# A nanobody against Cas2

This 116-residue nanobody (VHH) is designed against the bacterial CRISPR-associated endoribonuclease Cas2. All structures and outcomes here are a structural model's predictions, plausible but unconfirmed by experiment.

Target: MFYVVSYDITDNKKRNKIIKYLESYGVRVQYSVFEAELNETQLNSLKRNLKKSINLNEDTIRIYPLCSECRKKIETIGIDKGSYYKKDFLIV

Starting design: QVQLQESGGGLVQAGGSLRLSCVASGRTEFLLKMVWFRQAPGKERKFVAAIKNPWIDYAESVKGRFTISRDNAKNTVHLQMNSLKPEDTAVYYCHSLDVDTMKDYWGKGTQVTVSS

Folding the sequences together gives this model.
């Protein structure tokens, strides 16, 4: 299943850690938005690890499932930062 | 437990081709990103190519010559290397991070030697 992950994390250190973590699951397409293709088990692992890494009282992460046909209909207005972030290497 | 094993290295003349394979065994479900690195003698290990379905990335020095692909049914990643140059001579390593445990796995490497 394809997922869009949007985050609003107050602390800079936690936000940077989450960004590096999300790079292992998917690709950054906007400043606070990632895309990932995950099965249910991988999604549950992602949720578990994100929950450990944020302040549940201050921070928010939203995960949107997107069907295959809906994914094909994604439109971008302005510069496509997804191409820009896709050329960013791999954090090992 | 995960193991990665590379194969397909060898000696080839400049301009030739080789196809590397990396077979993953064990619990492979959390190996989302598979990466090829290479290390020339006396130099640091450098990024070559990565596949993280559906996204693919290449080092600038190999774009247009190398192609990474993945066969999930066989838990295998391939690196097709065309138009090989002496500068491509290195030990090639397969790498993945298990995203569930955050543990790194490395293969033992396969030697690629490109002669003039």
């Amino acid at each position: 299943m394809f997922y869009v992950v949007s985050y609003d994390i107050t602390d800079n250190k936690k936000r940077n850690k989450i960004i590096k973590y999300l790079e292992s699951y998917g690709v950054r397409v906007q400043y606070s938005v990632f895309e990932a293709e995950l099965n249910e088990t991988q999604l549950n692992s992602l949720k578990r690890n994100l929950k450990k890494s944020i302040n549940l009282n201050e921070d928010t992460i939203r995960i949107y499932p997107l069907c295959s046909e809906c994914r094909k209909k994604i439109e971008t207005i302005g510069i496509d930062k997804g191409s820009y972030y896709k050329k960013d290497f791999l954090i090992v | 437990q995960v193991q990665l094993q590379e194969s397909g290295g060898g000696l080839v003349q400049a301009g030739g081709s080789l196809r590397l394979s990396c077979v993953a065994s064990g619990r492979t479900e959390f190996l989302l990103k598979m990466v090829w690195f290479r290390q020339a003698p006396g130099k640091e290990r450098k990024f070559v190519a990565a596949i993280k379905n559906p996204w693919i990335d290449y080092a600038e020095s190999v774009k247009g010559r190398f192609t990474i692909s993945r066969d999930n049914a066989k838990n295998t990643v391939h690196l097709q290397m065309n138009s090989l140059k002496p500068e491509d001579t290195a030990v090639y390593y397969c790498h993945s991070l298990d995203v569930d445990t955050m543990k790194d796995y490395w293969g033992k490497g396969t030697q690629v030697t490109v002669s003039s």

Numbering runs sequentially along each chain, not by an antibody scheme.

In the binder's CDR1, E29 and F30 lie against target T41 and Q42, and L32 rests on target Y25 and Q42. In CDR2, K52 hydrogen-bonds to the backbone of target E23 and G26, while W55 covers target F2, V27, E35, A36 and K86. In CDR3, V99 and M102 meet the helix carrying target Y21, and D100 reaches target S45 and R48.

Each step mutates the binder and is compared with the reference, the best design so far.

## CDR2 and position 32

Problem 1. How does the starting design respond to W55Y in CDR2 with M102G in CDR3?

Solution. It underperforms in silico. With no reliable pose, the new contacts are unknown. Tyrosine may cover the strands around target F2 and V27 less fully than tryptophan, but glycine also removes the side chain that meets target Y21.

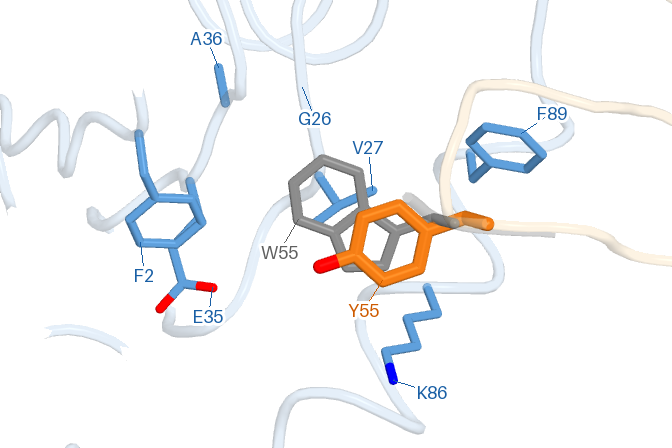
W55Y near target F2, V27, E35 and A36, with the old side chain gray, the new one orange and target residues blue. Only one of the repeated predictions is pictured each time, with dashes for its possible hydrogen bonds; some don't hold up in repeat predictions, and the text doesn't count them.

Problem 2. What follows from L32P in CDR1 and N53R in CDR2?

Solution. Predicted binding is greatly reduced, and the placement becomes uncertain. N53 only grazes target E37, whereas L32 sits against target Y25 and Q42. Proline could spoil that fit or bend the loop, though the bulky arginine may also contribute.

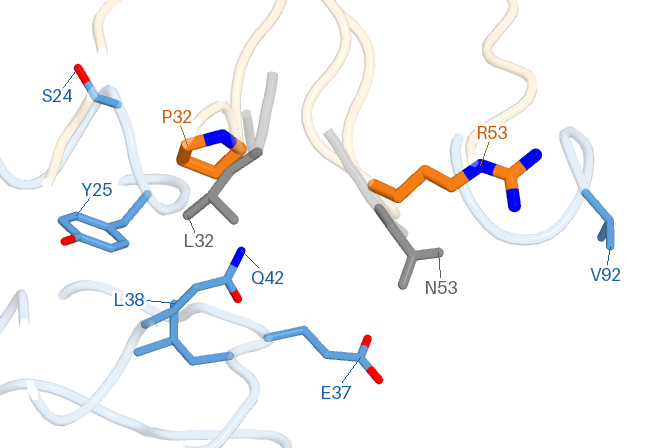
L32P and N53R beside target Y25, E37 and Q42.

Problem 3. What about L32A, paired with D57E in CDR2?

Solution. This variant underperforms badly in silico, without a dependable pose. D57 is peripheral, brushing target K86, K87 and F89, so the likelier cause is that alanine is too short to cover target Y25.

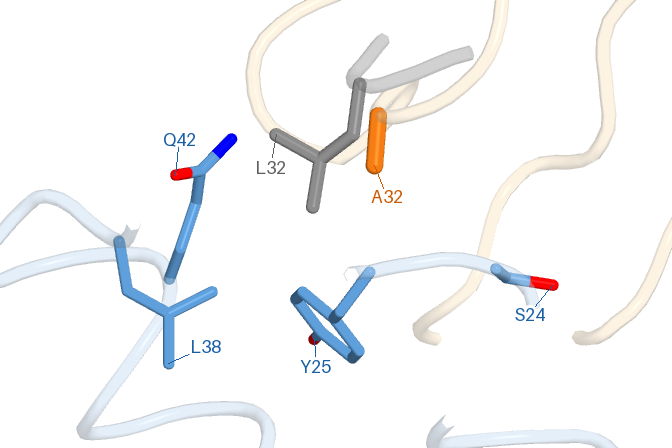
L32A with target Y25, L38 and Q42.

## CDR3 and the target helices

Problem 4. How do P54N in CDR2 and D100E in CDR3 fare?

Solution. Predicted binding is reduced, and no pose is trustworthy. In the reference, D100 hydrogen-bonds to target S45 and forms a salt bridge with target R48; glutamate keeps the charge but lengthens the reach. P54 hardly meets the target, yet its ring may shape CDR2.

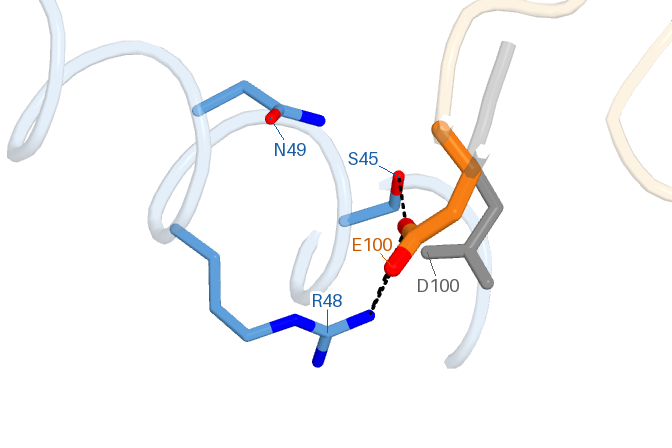
D100E facing target S45, R48 and N49.

Problem 5. What do E29N in CDR1 and V99F in CDR3 do?

Solution. The pair underperforms in silico and leaves the pose unresolved. V99 nestles against target S24 and Y25, where phenylalanine may be too large. Replacing E29, whose backbone bonds to target Q42, could matter too.

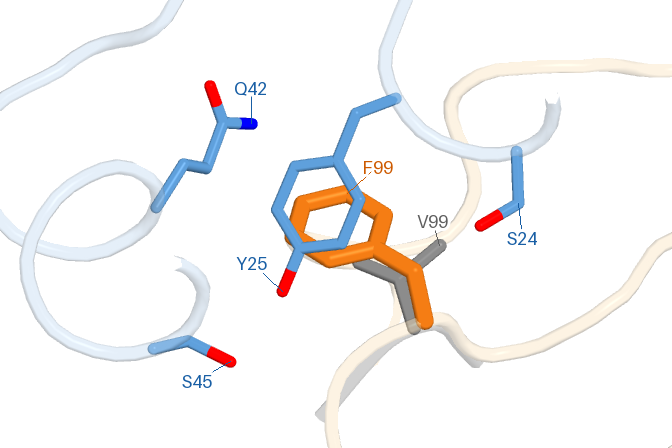
V99F near target S24, Y25 and Q42.

Problem 6. What happens when D100E accompanies V35D at the end of CDR1?

Solution. Predicted binding is essentially unchanged. Neither residue at position 35 steadily contacts the target, and E100 keeps the bonds to target S45 and R48. Glutamate can evidently fit, which shifts suspicion in step 4 toward P54N.

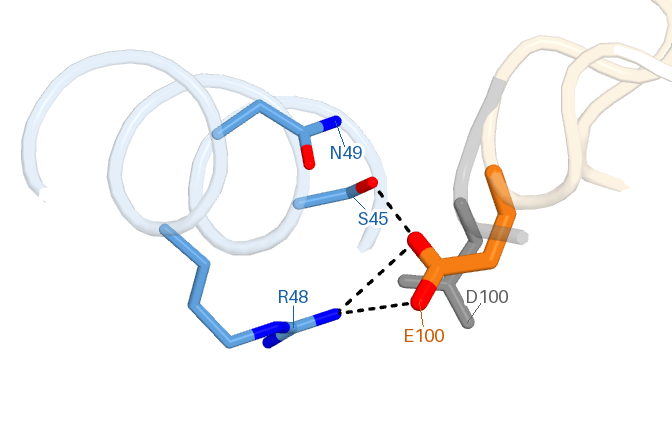
D100E beside target S45 and R48.

Problem 7. How does P54Y combine with D100N?

Solution. Predicted binding is reduced, with no convincing placement. Neutral asparagine cannot form the salt bridge with target R48, and tyrosine removes proline's backbone constraint. Their effects cannot be separated.

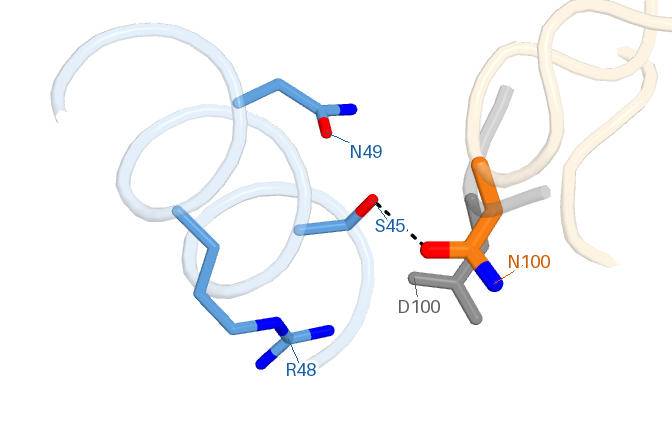
D100N with target S45, R48 and N49.

## Positions 33 and 52

Problem 8. What is the effect of K52R and N53T, both in CDR2?

Solution. The variant roughly matches the reference in silico. R52 bonds to the backbone of target Y25 and E37 instead of E23 and G26, while T53 makes no lasting contact. Binder K33 takes over the bond to target E23, W55 gains target G26, and F30 loses target Q42. These exchanges appear to balance.

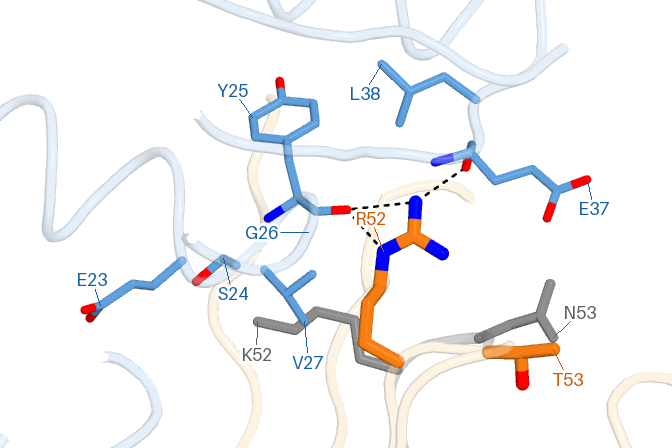
K52R and N53T near target E23, Y25, G26 and E37.

Problem 9. How do the CDR1 mutations F30L and K33Y fare?

Solution. Predicted binding drops sharply, and the pose is uncertain. Leucine may fit target T41, Q42 and S45 less well than phenylalanine. K33 only skims target E23, L90 and I91, but a rigid ring could crowd that space.

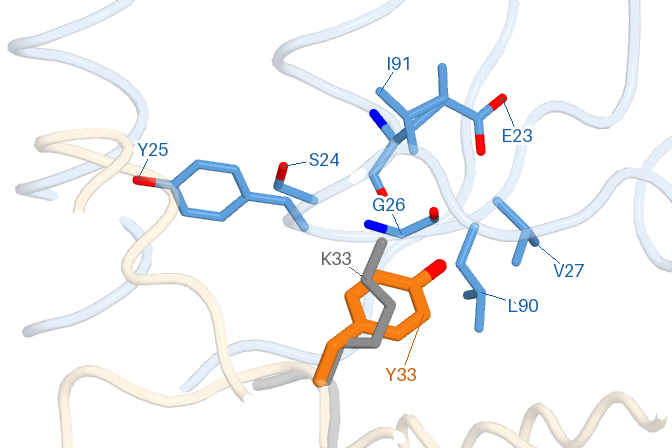
K33Y, overlaid on the earlier design's pose, near target E23, L90 and I91.

Problem 10. What about K33N in CDR1 with D100S in CDR3?

Solution. Predicted binding holds about level. S100 gives up the bonds to target S45 and R48, while N33 settles against target F89 and binder D57 against target L90. Either the salt bridge is dispensable or the new packing compensates.

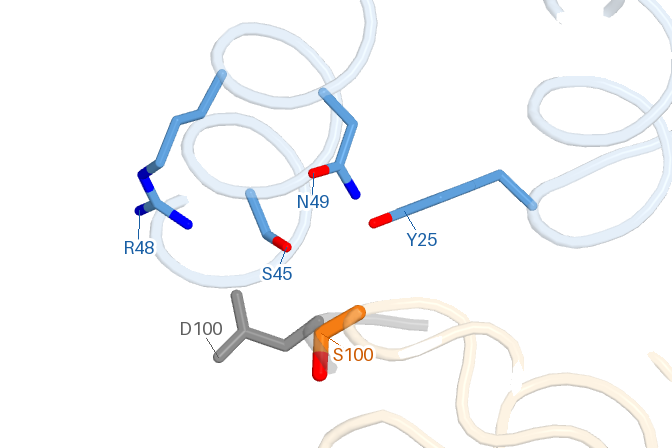
D100S with target Y25, S45 and R48.

Problem 11. What do K52V in CDR2 and M102G in CDR3 produce?

Solution. The variant outperforms the reference in silico by a wide margin and replaces it, so both mutations carry forward. V52 keeps contact with target G26 but loses lysine's hydrogen bonds, G102 leaves target Y21, and V99 loses its backbone bond to target Y25. In return, binder K33 meets target S24, W55 reaches target G26, and the D100 backbone bonds to target N49. A compact, nonpolar valine may let the surfaces settle together, though neither mutation is tested alone.

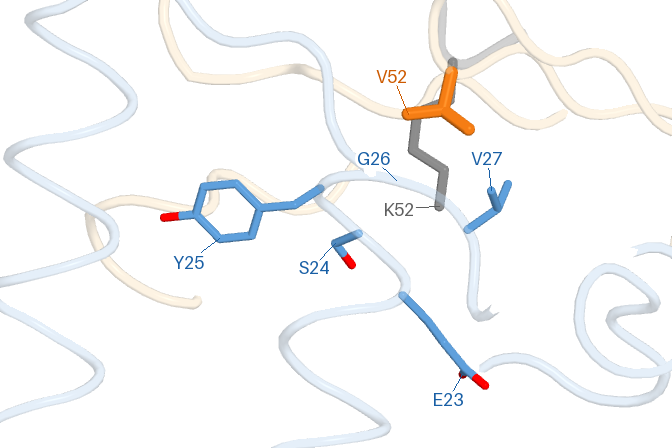
K52V near target E23, Y25 and G26.

## L32, D57 and CDR3

Problem 12. How does the new reference take L32A with D100E?

Solution. Predicted binding is greatly reduced, and no reliable pose emerges. D100E is tolerated in step 6, whereas L32A also accompanies a large loss in step 3. That points to leucine's packing on target Y25 and Q42.

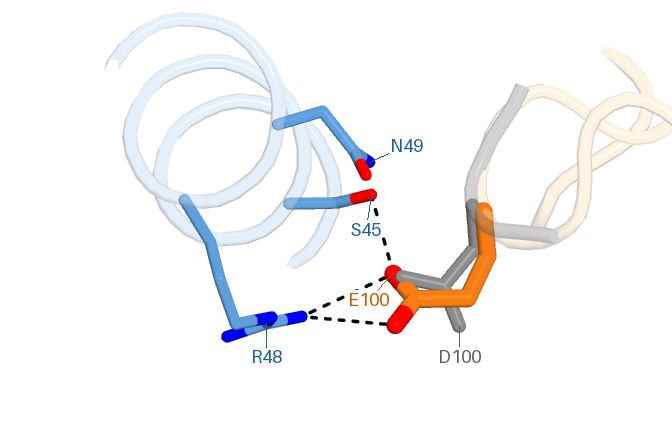
D100E near target S45, R48 and N49.

Problem 13. What follows from L32M and D57N?

Solution. The design underperforms in silico. M32 retains target Y25 and Q42 and adds L38, while N57 drifts from target K86 and K87. The contacts do not clearly explain the loss; methionine's flexibility or the missing negative charge near those lysines might.

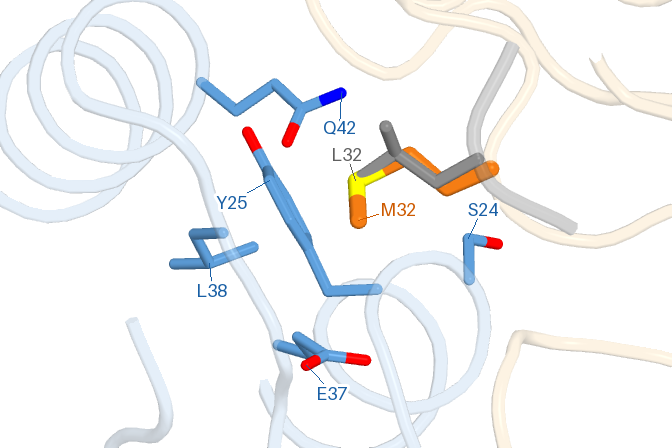
L32M with target Y25, L38 and Q42.

Problem 14. How do L97S and V99I, both in CDR3, fare?

Solution. Predicted binding is reduced. The pose shifts, I99 adds a backbone bond to target Y25, and binder E29 bonds to target T41. However, S97 only brushes target S24, where leucine packs. Losing that nonpolar cover may outweigh the added hydrogen bonds.

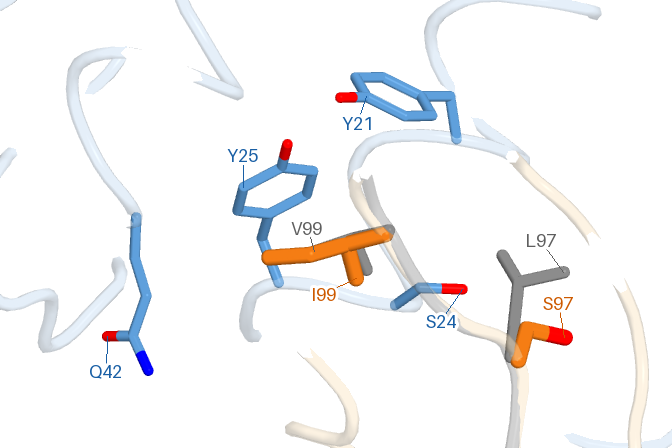
V99I and L97S against target Y21, S24 and Y25.

Problem 15. What happens with H95G, at the base of CDR3, and D100E?

Solution. This pair underperforms in silico. Position 95 has no steady target contact either way, so glycine may act by loosening the loop. In a shifted pose, E100 keeps target S45 and R48 but loses the backbone bond to N49. Binder F30 leaves target Q42, while D57 gains target K86.

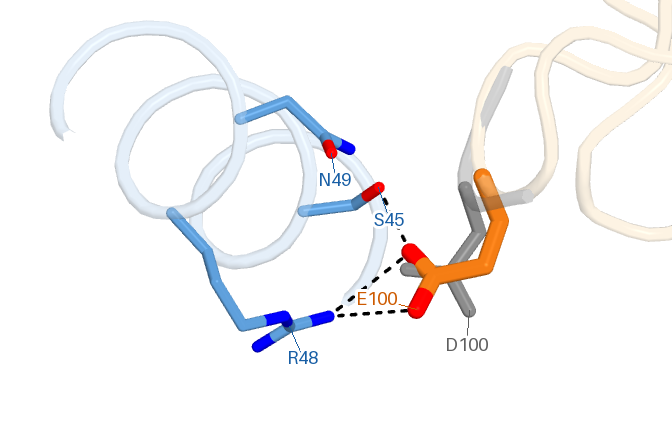
D100E alongside target S45, R48 and N49.

Problem 16. What is the result of D57N with D100G?

Solution. Predicted binding is reduced. N57 bonds to the backbone of target K86 and rests on target F89, but G100 loses the bonds to target S45, R48 and N49. Since serine is tolerated at 100 in step 10, glycine's flexibility or D57N itself may matter as much as the salt bridge.

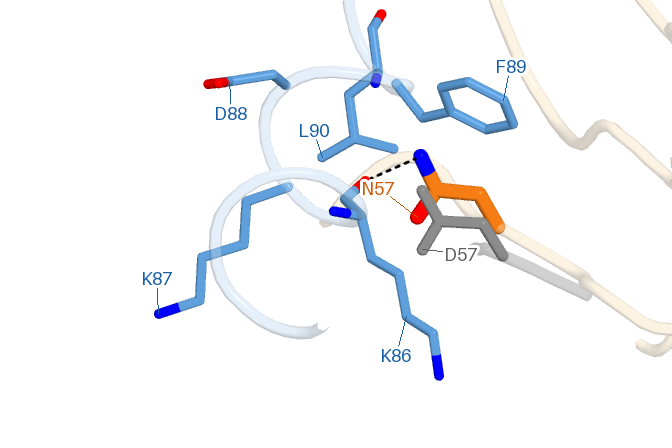
D57N near target K86, K87 and F89.

## CDR1 and neighbouring loops

Problem 17. How does F30L fare alongside K33R?

Solution. The variant underperforms severely in silico and has no settled pose. Arginine keeps the charge, but its broader tip may not fit where K33 meets target S24. F30L, shared with step 9, could equally disturb the contact around target Q42.

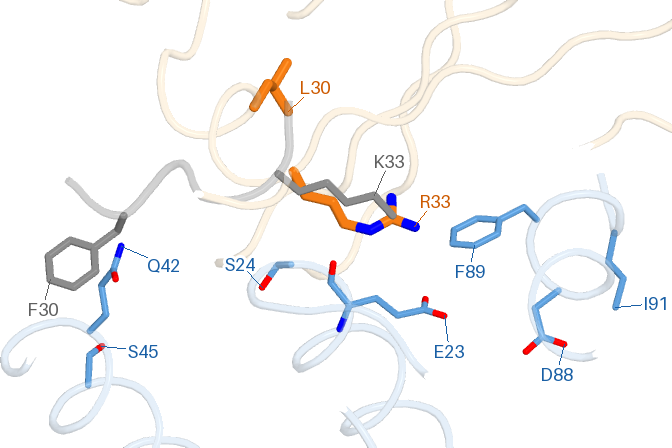
K33R and F30L with target E23, S24, Q42 and S45.

Problem 18. What do F30G in CDR1 and L97F in CDR3 do?

Solution. Predicted binding is improved, and both mutations enter the reference. The pose shifts: binder E29 and G30 release the region around target T41 and Q42, while F97 lies against target K20 and Y21 in place of S24. Binder D104 forms a salt bridge with target K20, P54 meets target E37, and V99 trades its backbone bond to target Y21 for packing. The ring plausibly suits tyrosine's face and lysine's hydrocarbon stem, while glycine may permit the shift; neither is isolated.

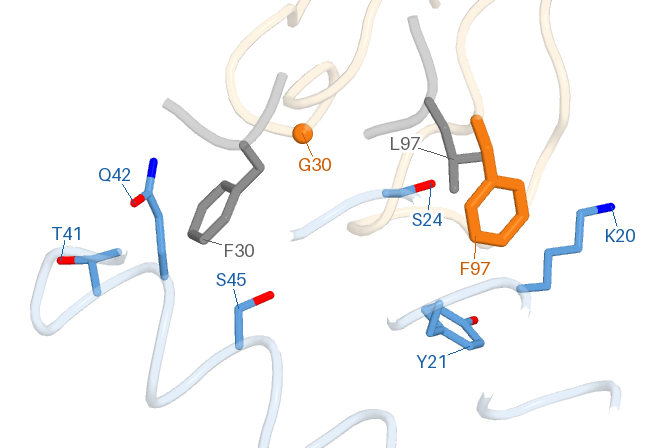
L97F and F30G with target K20, Y21, T41 and Q42.

Problem 19. How does this reference respond to K33Q in CDR1 and P54T in CDR2?

Solution. Predicted binding falls steeply, leaving the placement uncertain. In this reference, K33 bonds to the backbone of target E23 and lies against target S24, while P54 rests on target E37. Shorter, neutral glutamine and more flexible threonine could each weaken those contacts.

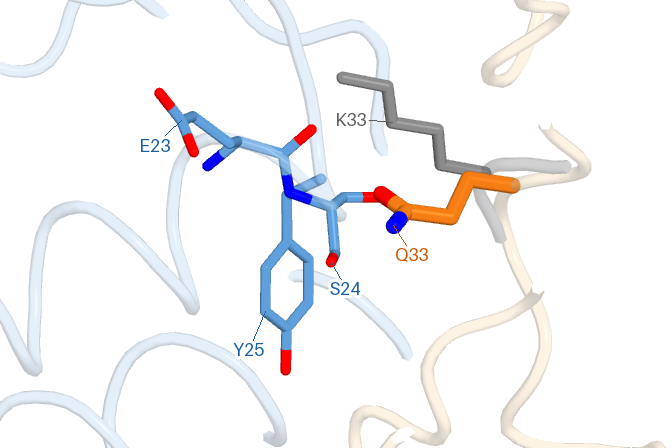
K33Q, overlaid on the earlier design's pose, beside target E23, S24 and Y25.

## What Cas2 wants from a binder

The best design comes from step 18 and carries F30G, K52V, L97F and M102G. It far outperforms the start in silico, with a confidently modelled interface.

Final design: QVQLQESGGGLVQAGGSLRLSCVASGRTEGLLKMVWFRQAPGKERKFVAAIVNPWIDYAESVKGRFTISRDNAKNTVHLQMNSLKPEDTAVYYCHSFDVDTGKDYWGKGTQVTVSS

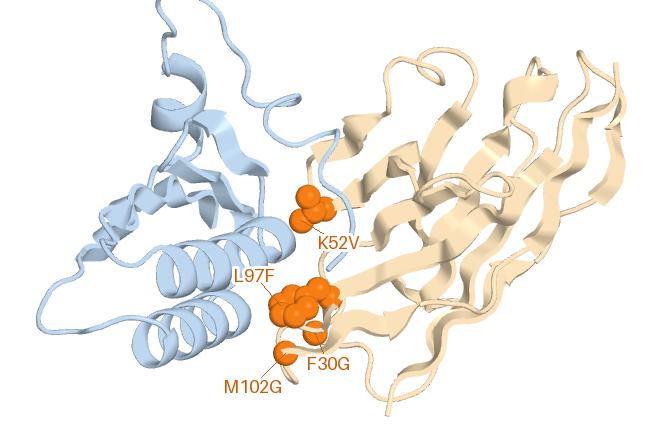
The final complex, with the target pale blue, the binder pale orange and side chains that differ from the start as orange spheres.

The predictions favor nonpolar cover over the helix from target K20 to Y25: leucine at binder position 32, an aromatic ring at 97 and compact valine at 99, whose backbone also bonds to target N49. On the adjoining loop and strands they favor small, nonpolar V52 at target G26, broad W55 across target F2, V27, E35 and A36, and P54 at target E37. Framework F37 adds contact with target I91.

Polar support comes from binder K33 at the backbone of target E23 and acidic D104 at target K20. Binder positions 30 and 102 need no side chain in this design, and the salt bridge at 100 is not among its steady contacts.

The predictions argue against shortening L32, replacing P54, placing leucine at 30 or putting a bulkier residue at 33. Because every mutation comes paired with another, these preferences remain inferences.